The site on this target, an anti-sigma B factor antagonist from Micromonospora, posed a problem of mixed chemistry. Leucines and a cysteine lay beside glutamates on a helix, flanked by a strand, a proline-containing loop and a second helix. A nanobody had to cover the nonpolar surface without stranding the neighboring charges away from water.

Target sequence: MSLALTSDGSAKLVTVSGEIDMSNAHLLTELVECVCHPPVPVVAVDLSAVRIFSAHGVSALLQAQHFAARAGATFLLRDPAPCVTYLLATAGALTNFPLSRAQAVRSARDRRPLTW

Starting nanobody sequence: DVQLVESGGGLVQPGGSLRLSCAASGDISSIKAMGWYRQAPGKQRELVATISNSGLIIYADSVKGRFTISRDNAKNTVYLQMNSLRPEDTAVYYCNALAVYSYDNREHYWGQGTLVTVSS

This is the structural model for those sequences.
């Protein structure tokens, strides 16, 4: 698993790649917790490069969302890979996570998220 | 409560190096992560680097390869080695600690900041 952080103003983008499993899922939650200090309006997690996603990843995302909410931040998923969406849907958790609005727009706009 | 004391800021020429230190005291056993943030004039505070008890180490893209965060657990001190400094690195650098007292009692603590000026 590889984690990266980018900031756009006060908004935070966490990019995850590789495998999310029992050995590393807590690092994702921990990074979100470390950056969630007021004022943080948005934390987004980009899961587009995730190749393997386990139940520990579901728990990590739910815990990260909880910590973001306690800090007053909006928590979003960005472009979850099919393995991520499949497991979130199977676990009944997919609808818990709002998606990035900028990634949902299909009107040929050059890319930047509008809401962060 | 956690107290953080930064040191090591100063004036340096472009391409130079500085090492920042942050010593923690107080509820040390509750600290789960420490890191460095910076705030330049007219900009928002941004993460520079963080290091956690679980071995997480993250750098901002703008400092990756130039800055190194490290921790001395015996001294409860975190360091930021800053190499190849650029004028855009000029900022007040703040130490941060995340303390976890319980699942729903988590606090960020901040130092007073140390000024780093990179000027030709």

All structures and binding outcomes here were computed, and none was measured in an assay. Residues are numbered sequentially along each chain, not by an antibody scheme. Mutations always refer to the nanobody, and target residues are identified as such. A script chose the mutations and applied each set to the baseline, the best design at that point, which was initially the starting nanobody.

The first design was L56W+Y59W, both in CDR2. Nanobody L56 had packed against target E30 and L31, while Y59 only grazed target L5. The model suggested that the pair left affinity far lower than before. No reliable binding geometry emerged. Tryptophan may have been too bulky beside the helix, although the two mutations could not be separated.

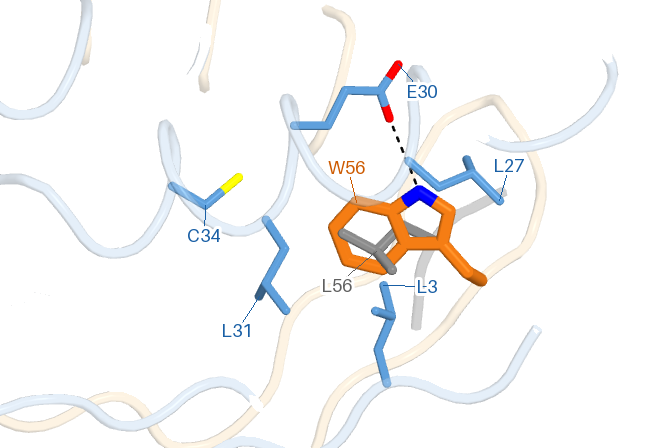
L56W near target L3, L27, E30, L31 and C34, with the old side chain gray, the new one orange and target residues blue. Only one of the repeated predictions is pictured each time, with dashes for its possible hydrogen bonds; the description keeps to bonds found in a majority of the models.

In S54L+Y59R+L98M, the replaced serine had hydrogen-bonded to target E30, the tyrosine had brushed target L5, and the CDR3 leucine had rested on target E33 and C34. Predicted affinity was much lower than the baseline's. The complex could not be modelled with confidence. One possible cost was placing leucine, which cannot donate a side-chain hydrogen bond, beside a carboxylate.

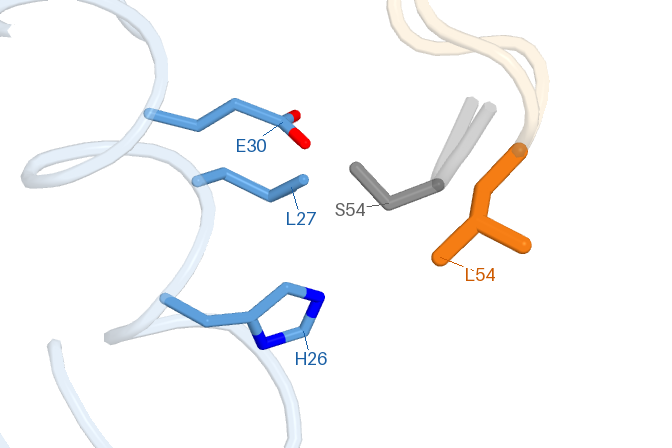
S54L, superposed on the baseline pose, near target H26, L27 and E30.

A33R+D104S altered a CDR1 alanine that scarcely reached target C34 and a CDR3 aspartate that formed a hydrogen bond with target H66 and a salt bridge with target R70. Carrying these mutations, the modelled complex appeared far less stable than the baseline. Its arrangement was uncertain. Serine could not preserve the salt bridge, which may have mattered in this background.

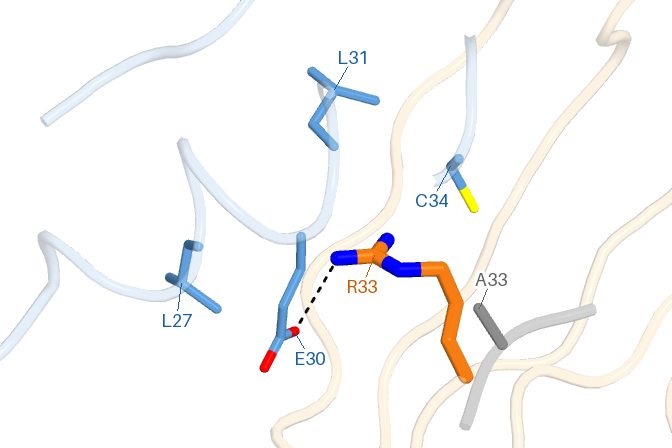
A33R near target L27, E30, L31 and C34.

L56Q+V100N replaced the leucine lying on target E30 and L31 and a CDR3 valine at the edge of target E33. Predicted binding fell sharply, and no dependable pose was found. Both mutations exchanged hydrocarbon for an amide, which is costly to bury without hydrogen-bond partners and perhaps suited the leucine-rich surface poorly.

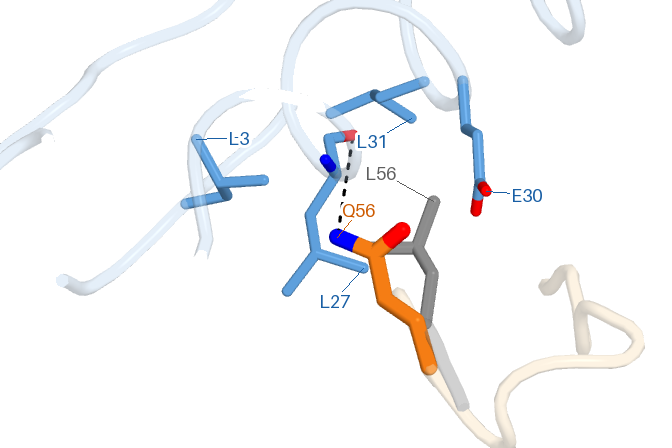
L56Q near target L3, L27, E30 and L31.

S52V+Y103T changed a CDR2 serine hydrogen-bonded to target E30 and a CDR3 tyrosine packed against target H66 and F67. The model suggested a much lower affinity than before, without settling on a placement. Valine lacked the hydroxyl and threonine lacked the ring's reach, so contacts with both helices may have suffered.

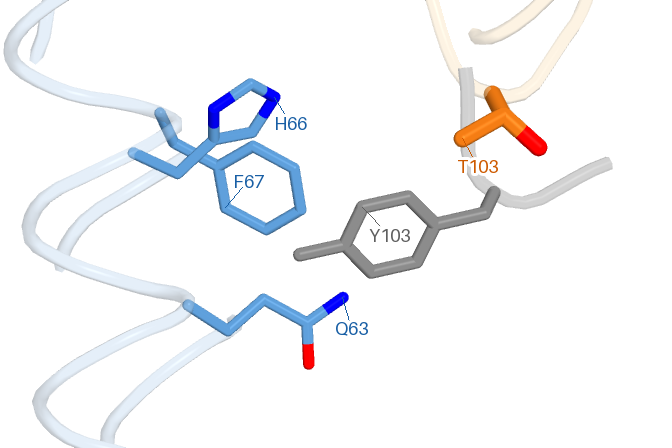
Y103T near target Q63, H66 and F67.

A33F+Y59W+L98Y put larger aromatics in place of residues that had lightly touched target C34, lightly touched target L5, and packed on target E33 and C34, respectively. This design's computed affinity was far below the baseline's, and its contacts could not be assigned. New rings at nanobody positions 33 and 98 might have competed for space around the same cysteine.

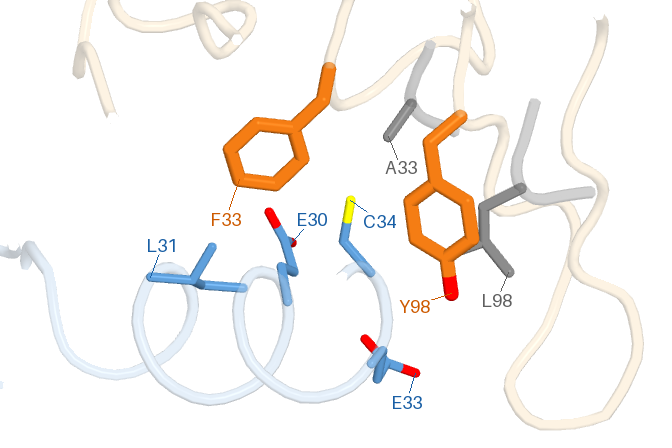
L98Y and A33F near target E30, L31, E33 and C34.

I58L+R106H involved a CDR2 isoleucine seated on target L3 and L31 and a CDR3 arginine that lay against target F67 and paired with target E33. With both mutations, the predicted complex appeared much less stable, and no credible pose resulted. Histidine, shorter and mostly neutral, was unlikely to sustain the salt bridge. The altered branching at position 58 may also have contributed.

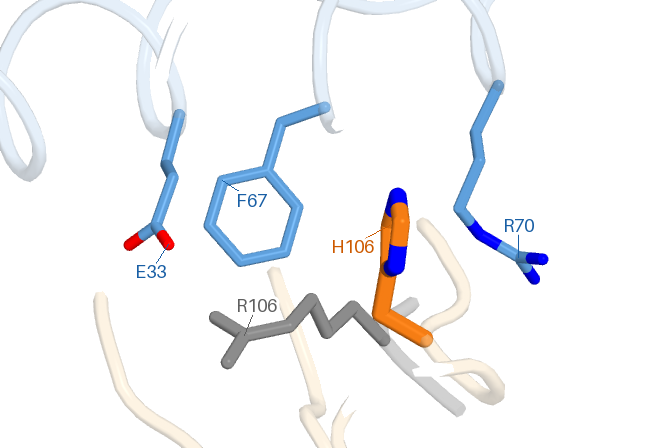
R106H near target E33, F67 and R70.

S54G+Y59P+L98F changed the serine bonded to target E30, the tyrosine skirting target L5 and the leucine covering target E33 and C34. Binding was predicted to drop steeply, and the docking was unresolved. Glycine and proline could have disturbed the CDR2 backbone, so the loss could not be attributed specifically to the phenylalanine.

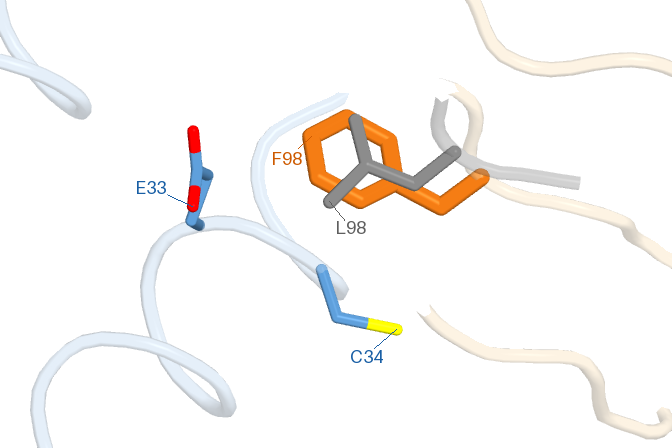
L98F near target E33 and C34.

I58V+D104S shortened the isoleucine on target L3 and L31 and removed the carboxylate that engaged target H66 and R70. The model suggested that affinity ended far lower than before. Nanobody V58 retained only target L31, S104 kept just a backbone hydrogen bond to target R70, and L56 lost its packing on target E30. The likely explanation was that contacts were surrendered in separate regions with nothing to replace them.

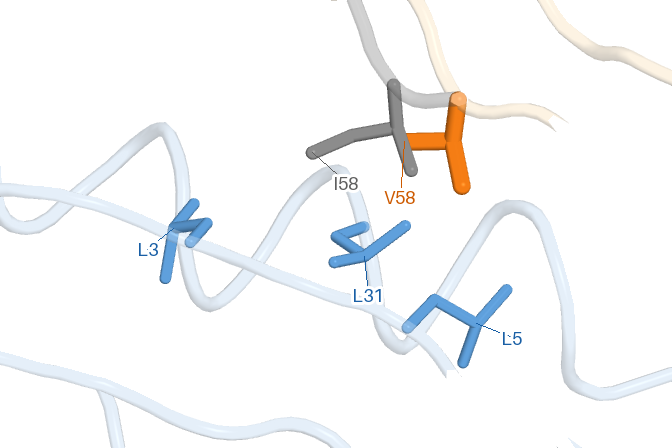
I58V near target L3, L5 and L31.

D104S+R106G+H108I was confined to CDR3. The aspartate and arginine had formed salt bridges with target R70 and E33, respectively. The histidine had hydrogen-bonded to the backbone of target E33 and C36 and packed on target C34 and H37. Expected affinity was much lower than the baseline's, with no trustworthy pose. Stripping so much of the loop's polar anchoring probably accounted for this.

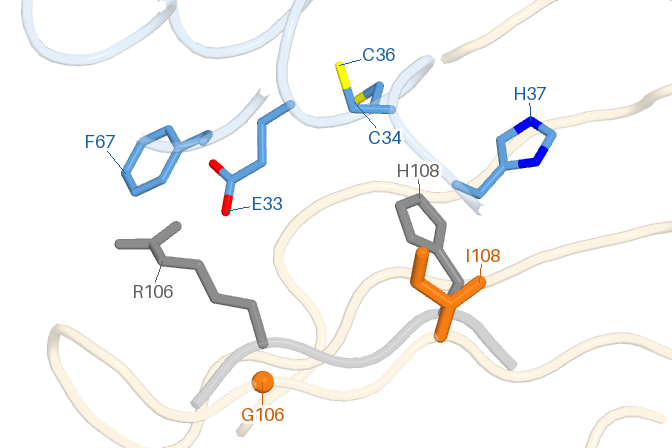
H108I and R106G, superposed on the baseline pose, near target E33, C34, C36, H37 and F67.

S54L+Y103N replaced a hydrogen-bond donor to target E30 and the ring lying on target H66 and F67. Carrying this pair, the computed complex appeared far less stable, and its geometry remained undetermined. As with S52V+Y103T, a CDR2 hydroxyl and the CDR3 ring were removed together, leaving their individual importance unknown.

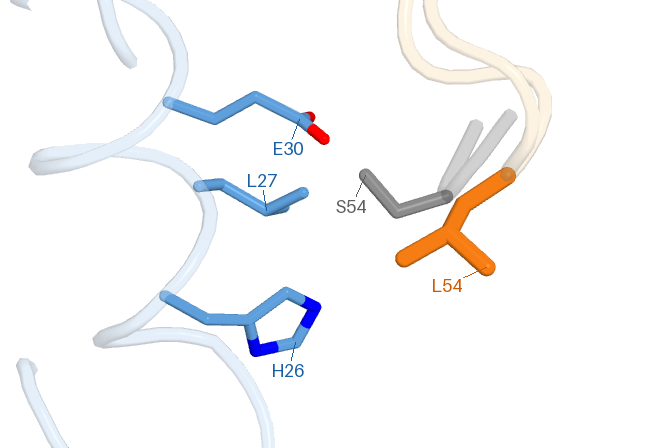
S54L, superposed on the baseline pose, beside target H26, L27 and E30.

K32S+A33R+I58V changed a CDR1 lysine with no persistent target contact, the alanine just reaching target C34, and the isoleucine on target L3 and L31. Predicted binding went up, and this design became the baseline. Nanobody S32 hydrogen-bonded to target E30, while R33 formed a salt bridge with that glutamate and a hydrogen bond to the backbone of target L27. V58 packed on target L3, A4, L5 and L31.

The surrounding contacts also rearranged. Nanobody S52 and S54 released target E30, L56 gained target L3, D61 reached target T6, and Q44 traded its hydrogen bond to target S10 for one to the backbone of target P39. CDR1 had apparently taken over the glutamate from CDR2. Because A33R and I58V had each appeared in a poorer design alongside D104S, their value probably depended on the accompanying residues.

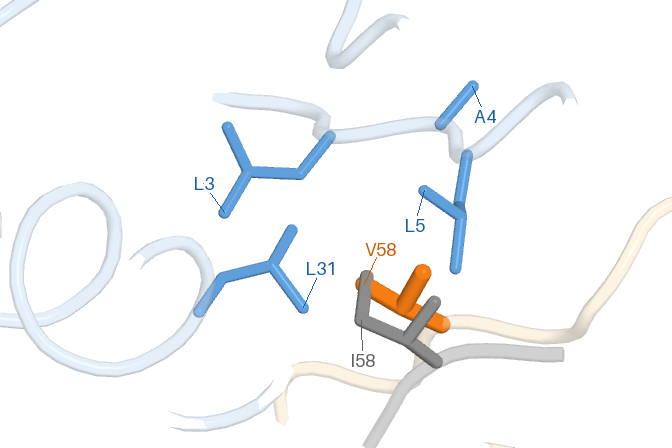
I58V near target L3, A4, L5 and L31.

L56I+R106Y+H108D was built on this baseline, in which the leucine packed on target L3 and L27. The arginine still engaged target E33 and F67, and the histidine hydrogen-bonded to target E33 while touching target C34 and H37. The model suggested much lower affinity than before and offered no firm pose. Removing a positive charge and adding a negative one near target E33 plausibly turned attraction into repulsion.

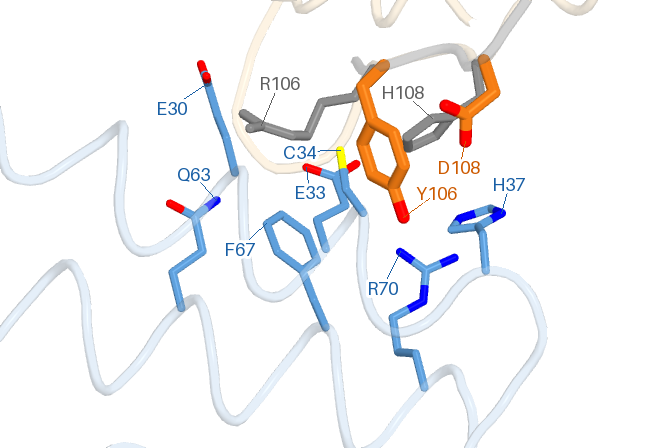
R106Y and H108D, superposed on the baseline pose, near target E30, E33, C34, H37 and F67.

R33N+T50L+Y59I replaced the arginine bound to target E30 and the backbone of target L27, plus two CDR2 residues marginally touching target L31 and L5. Computed affinity for this design was far below the baseline's, and no convincing complex formed in the model. Asparagine offered neither a charge for the glutamate nor much surface for packing, though the CDR2 mutations may have shared responsibility.

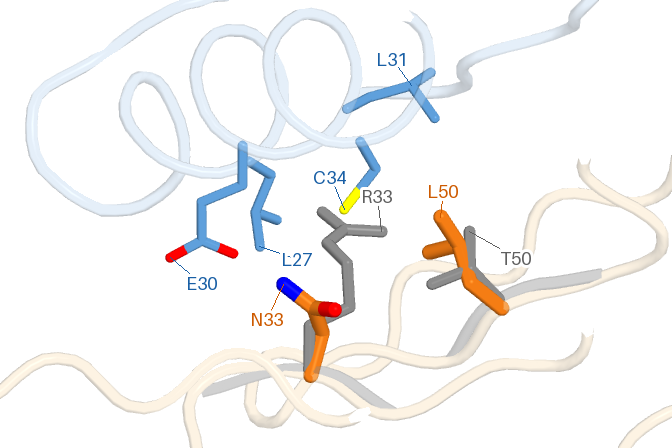
R33N and T50L, superposed on the baseline pose, near target L27, E30, L31 and C34.

V58I+Y103W+R106K made conservative exchanges. The valine had contacted target L3, A4, L5 and L31, the tyrosine had packed on and hydrogen-bonded to target Q63, and the arginine had engaged target E33 and F67. The predicted complex appeared much less stable than the baseline. Nanobody I58 lost target A4, W103 kept its packing but not the hydrogen bond, and K106 kept its packing but not the salt bridge. Similar side-chain chemistry was seemingly no substitute for exact geometry.

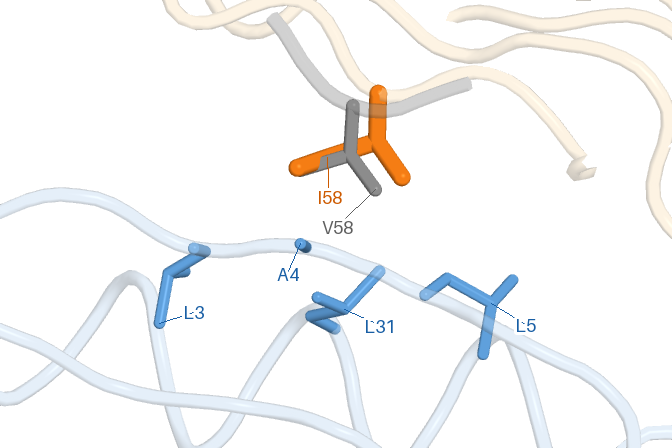
V58I near target L3, A4, L5 and L31.

S32R+V58M+L98N altered the serine bonded to target E30, the valine between the target's strand and L31, and the leucine now resting on target E30 and E33. Predicted binding declined steeply, leaving no interpretable contacts. Longer side chains at positions 32 and 58 may have fitted poorly, and asparagine reduced the nonpolar surface at position 98.

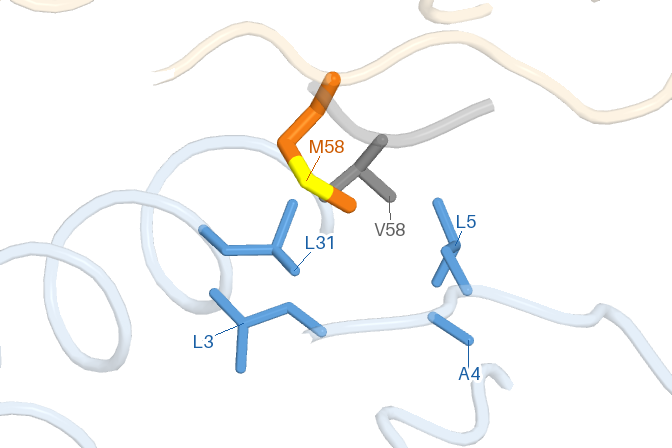
V58M near target L3, A4, L5 and L31.

S32Y+S52V+V58Q replaced the same serine and valine, together with S52, which by then only skimmed target L27. The model suggested that affinity was left far lower than before, and the pose was unreliable. Glutamine would have brought an amide among the target's leucines, and tyrosine could have crowded target E30, but neither effect was isolated.

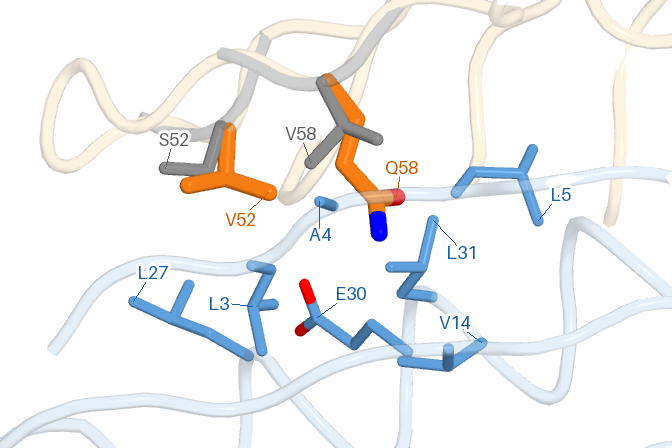
V58Q and S52V, superposed on the baseline pose, near target L3, A4, L5, L27, E30 and L31.

R33Y+D104S changed the arginine that bound target E30 and the backbone of target L27, and an aspartate that no longer made a lasting target contact. Predicted affinity was higher than the baseline's, and both mutations were carried forward. Nanobody Y33 kept the backbone hydrogen bond and packed on target L27, E30, L31 and C34. L98 gained target C34 and V100 gained target E30, while V58 lost target A4.

Broad coverage of the helix probably outweighed the lost salt bridge, although R33Y was not evaluated alone. Nanobody S104 made no steady contact. Unlike in the earlier designs containing D104S, the aspartate had no salt bridge to lose, which may explain why its removal was tolerated.

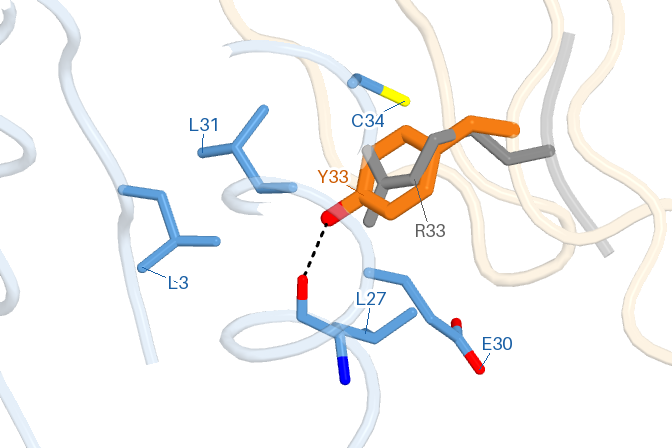
R33Y near target L3, L27, E30, L31 and C34.

Y33R+V58Y replaced the tyrosine spread over target L27, E30, L31 and C34 and the valine on target L3 and L31. Carrying these mutations, the modelled complex appeared far less stable than the baseline. The nanobody shifted, with R33 hydrogen-bonding to the backbone of target V40 and G72 and Y58 making no sustained contact. Framework Y37 and Q44 lost their backbone hydrogen bonds to target C34 and P39. Since arginine had previously been accommodated at position 33, the bulk of Y58 was the likelier cause of the displacement.

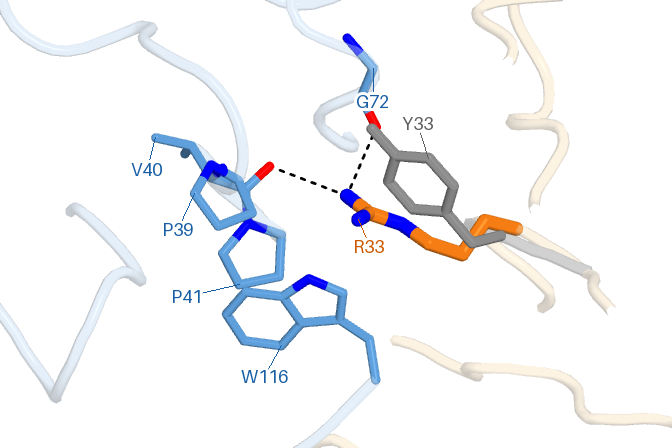
Y33R, with the baseline nanobody superposed on the variant's pose, near target P39, V40, P41, G72 and W116.

The best design overall was therefore the one produced by R33Y+D104S, which differed from the start by K32S+A33Y+I58V+D104S. Its predicted binding was far better than the starting nanobody's, and its interface was modelled with confidence.

Final nanobody sequence: DVQLVESGGGLVQPGGSLRLSCAASGDISSISYMGWYRQAPGKQRELVATISNSGLIVYADSVKGRFTISRDNAKNTVYLQMNSLRPEDTAVYYCNALAVYSYSNREHYWGQGTLVTVSS

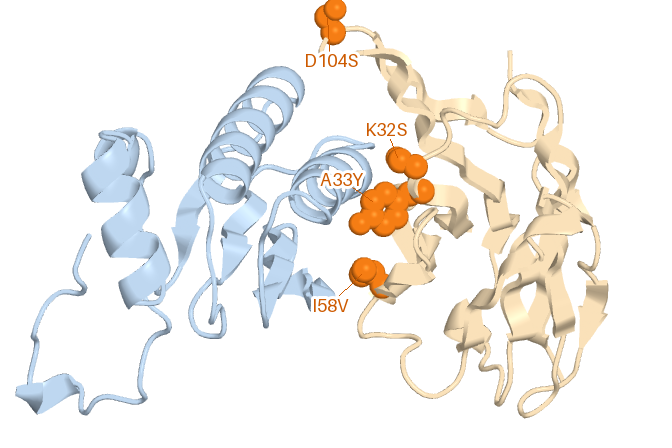
The whole final complex, with the target pale blue, the nanobody pale orange and side chains that differ from the start as orange spheres.

The predictions favored a binder that covered the target's L27–C34 helical face while satisfying its polar groups. Nanobody position 33 did best as tyrosine, combining broad packing with a backbone hydrogen bond, and was accompanied by a small serine at 32. Aliphatic L56 and V58 covered target L3, L27 and L31, while L98 and V100 lay along the helix. Nanobody R106 paired with target E33 and joined Y103 against target F67, and H108 covered target C34 and H37. Framework Y37, Q44, R45 and W110, which were never mutated, held the stretch from target C34 to P39.

The predictions disfavored designs with bulky or polar residues at nanobody positions 56 and 58, replacements for L98, Y103 or R106, or added negative charge near target E33. Because the mutations always came in groups, these were tendencies rather than single-residue rules. Giving up a salt bridge was favored only where new packing arrived to take its place.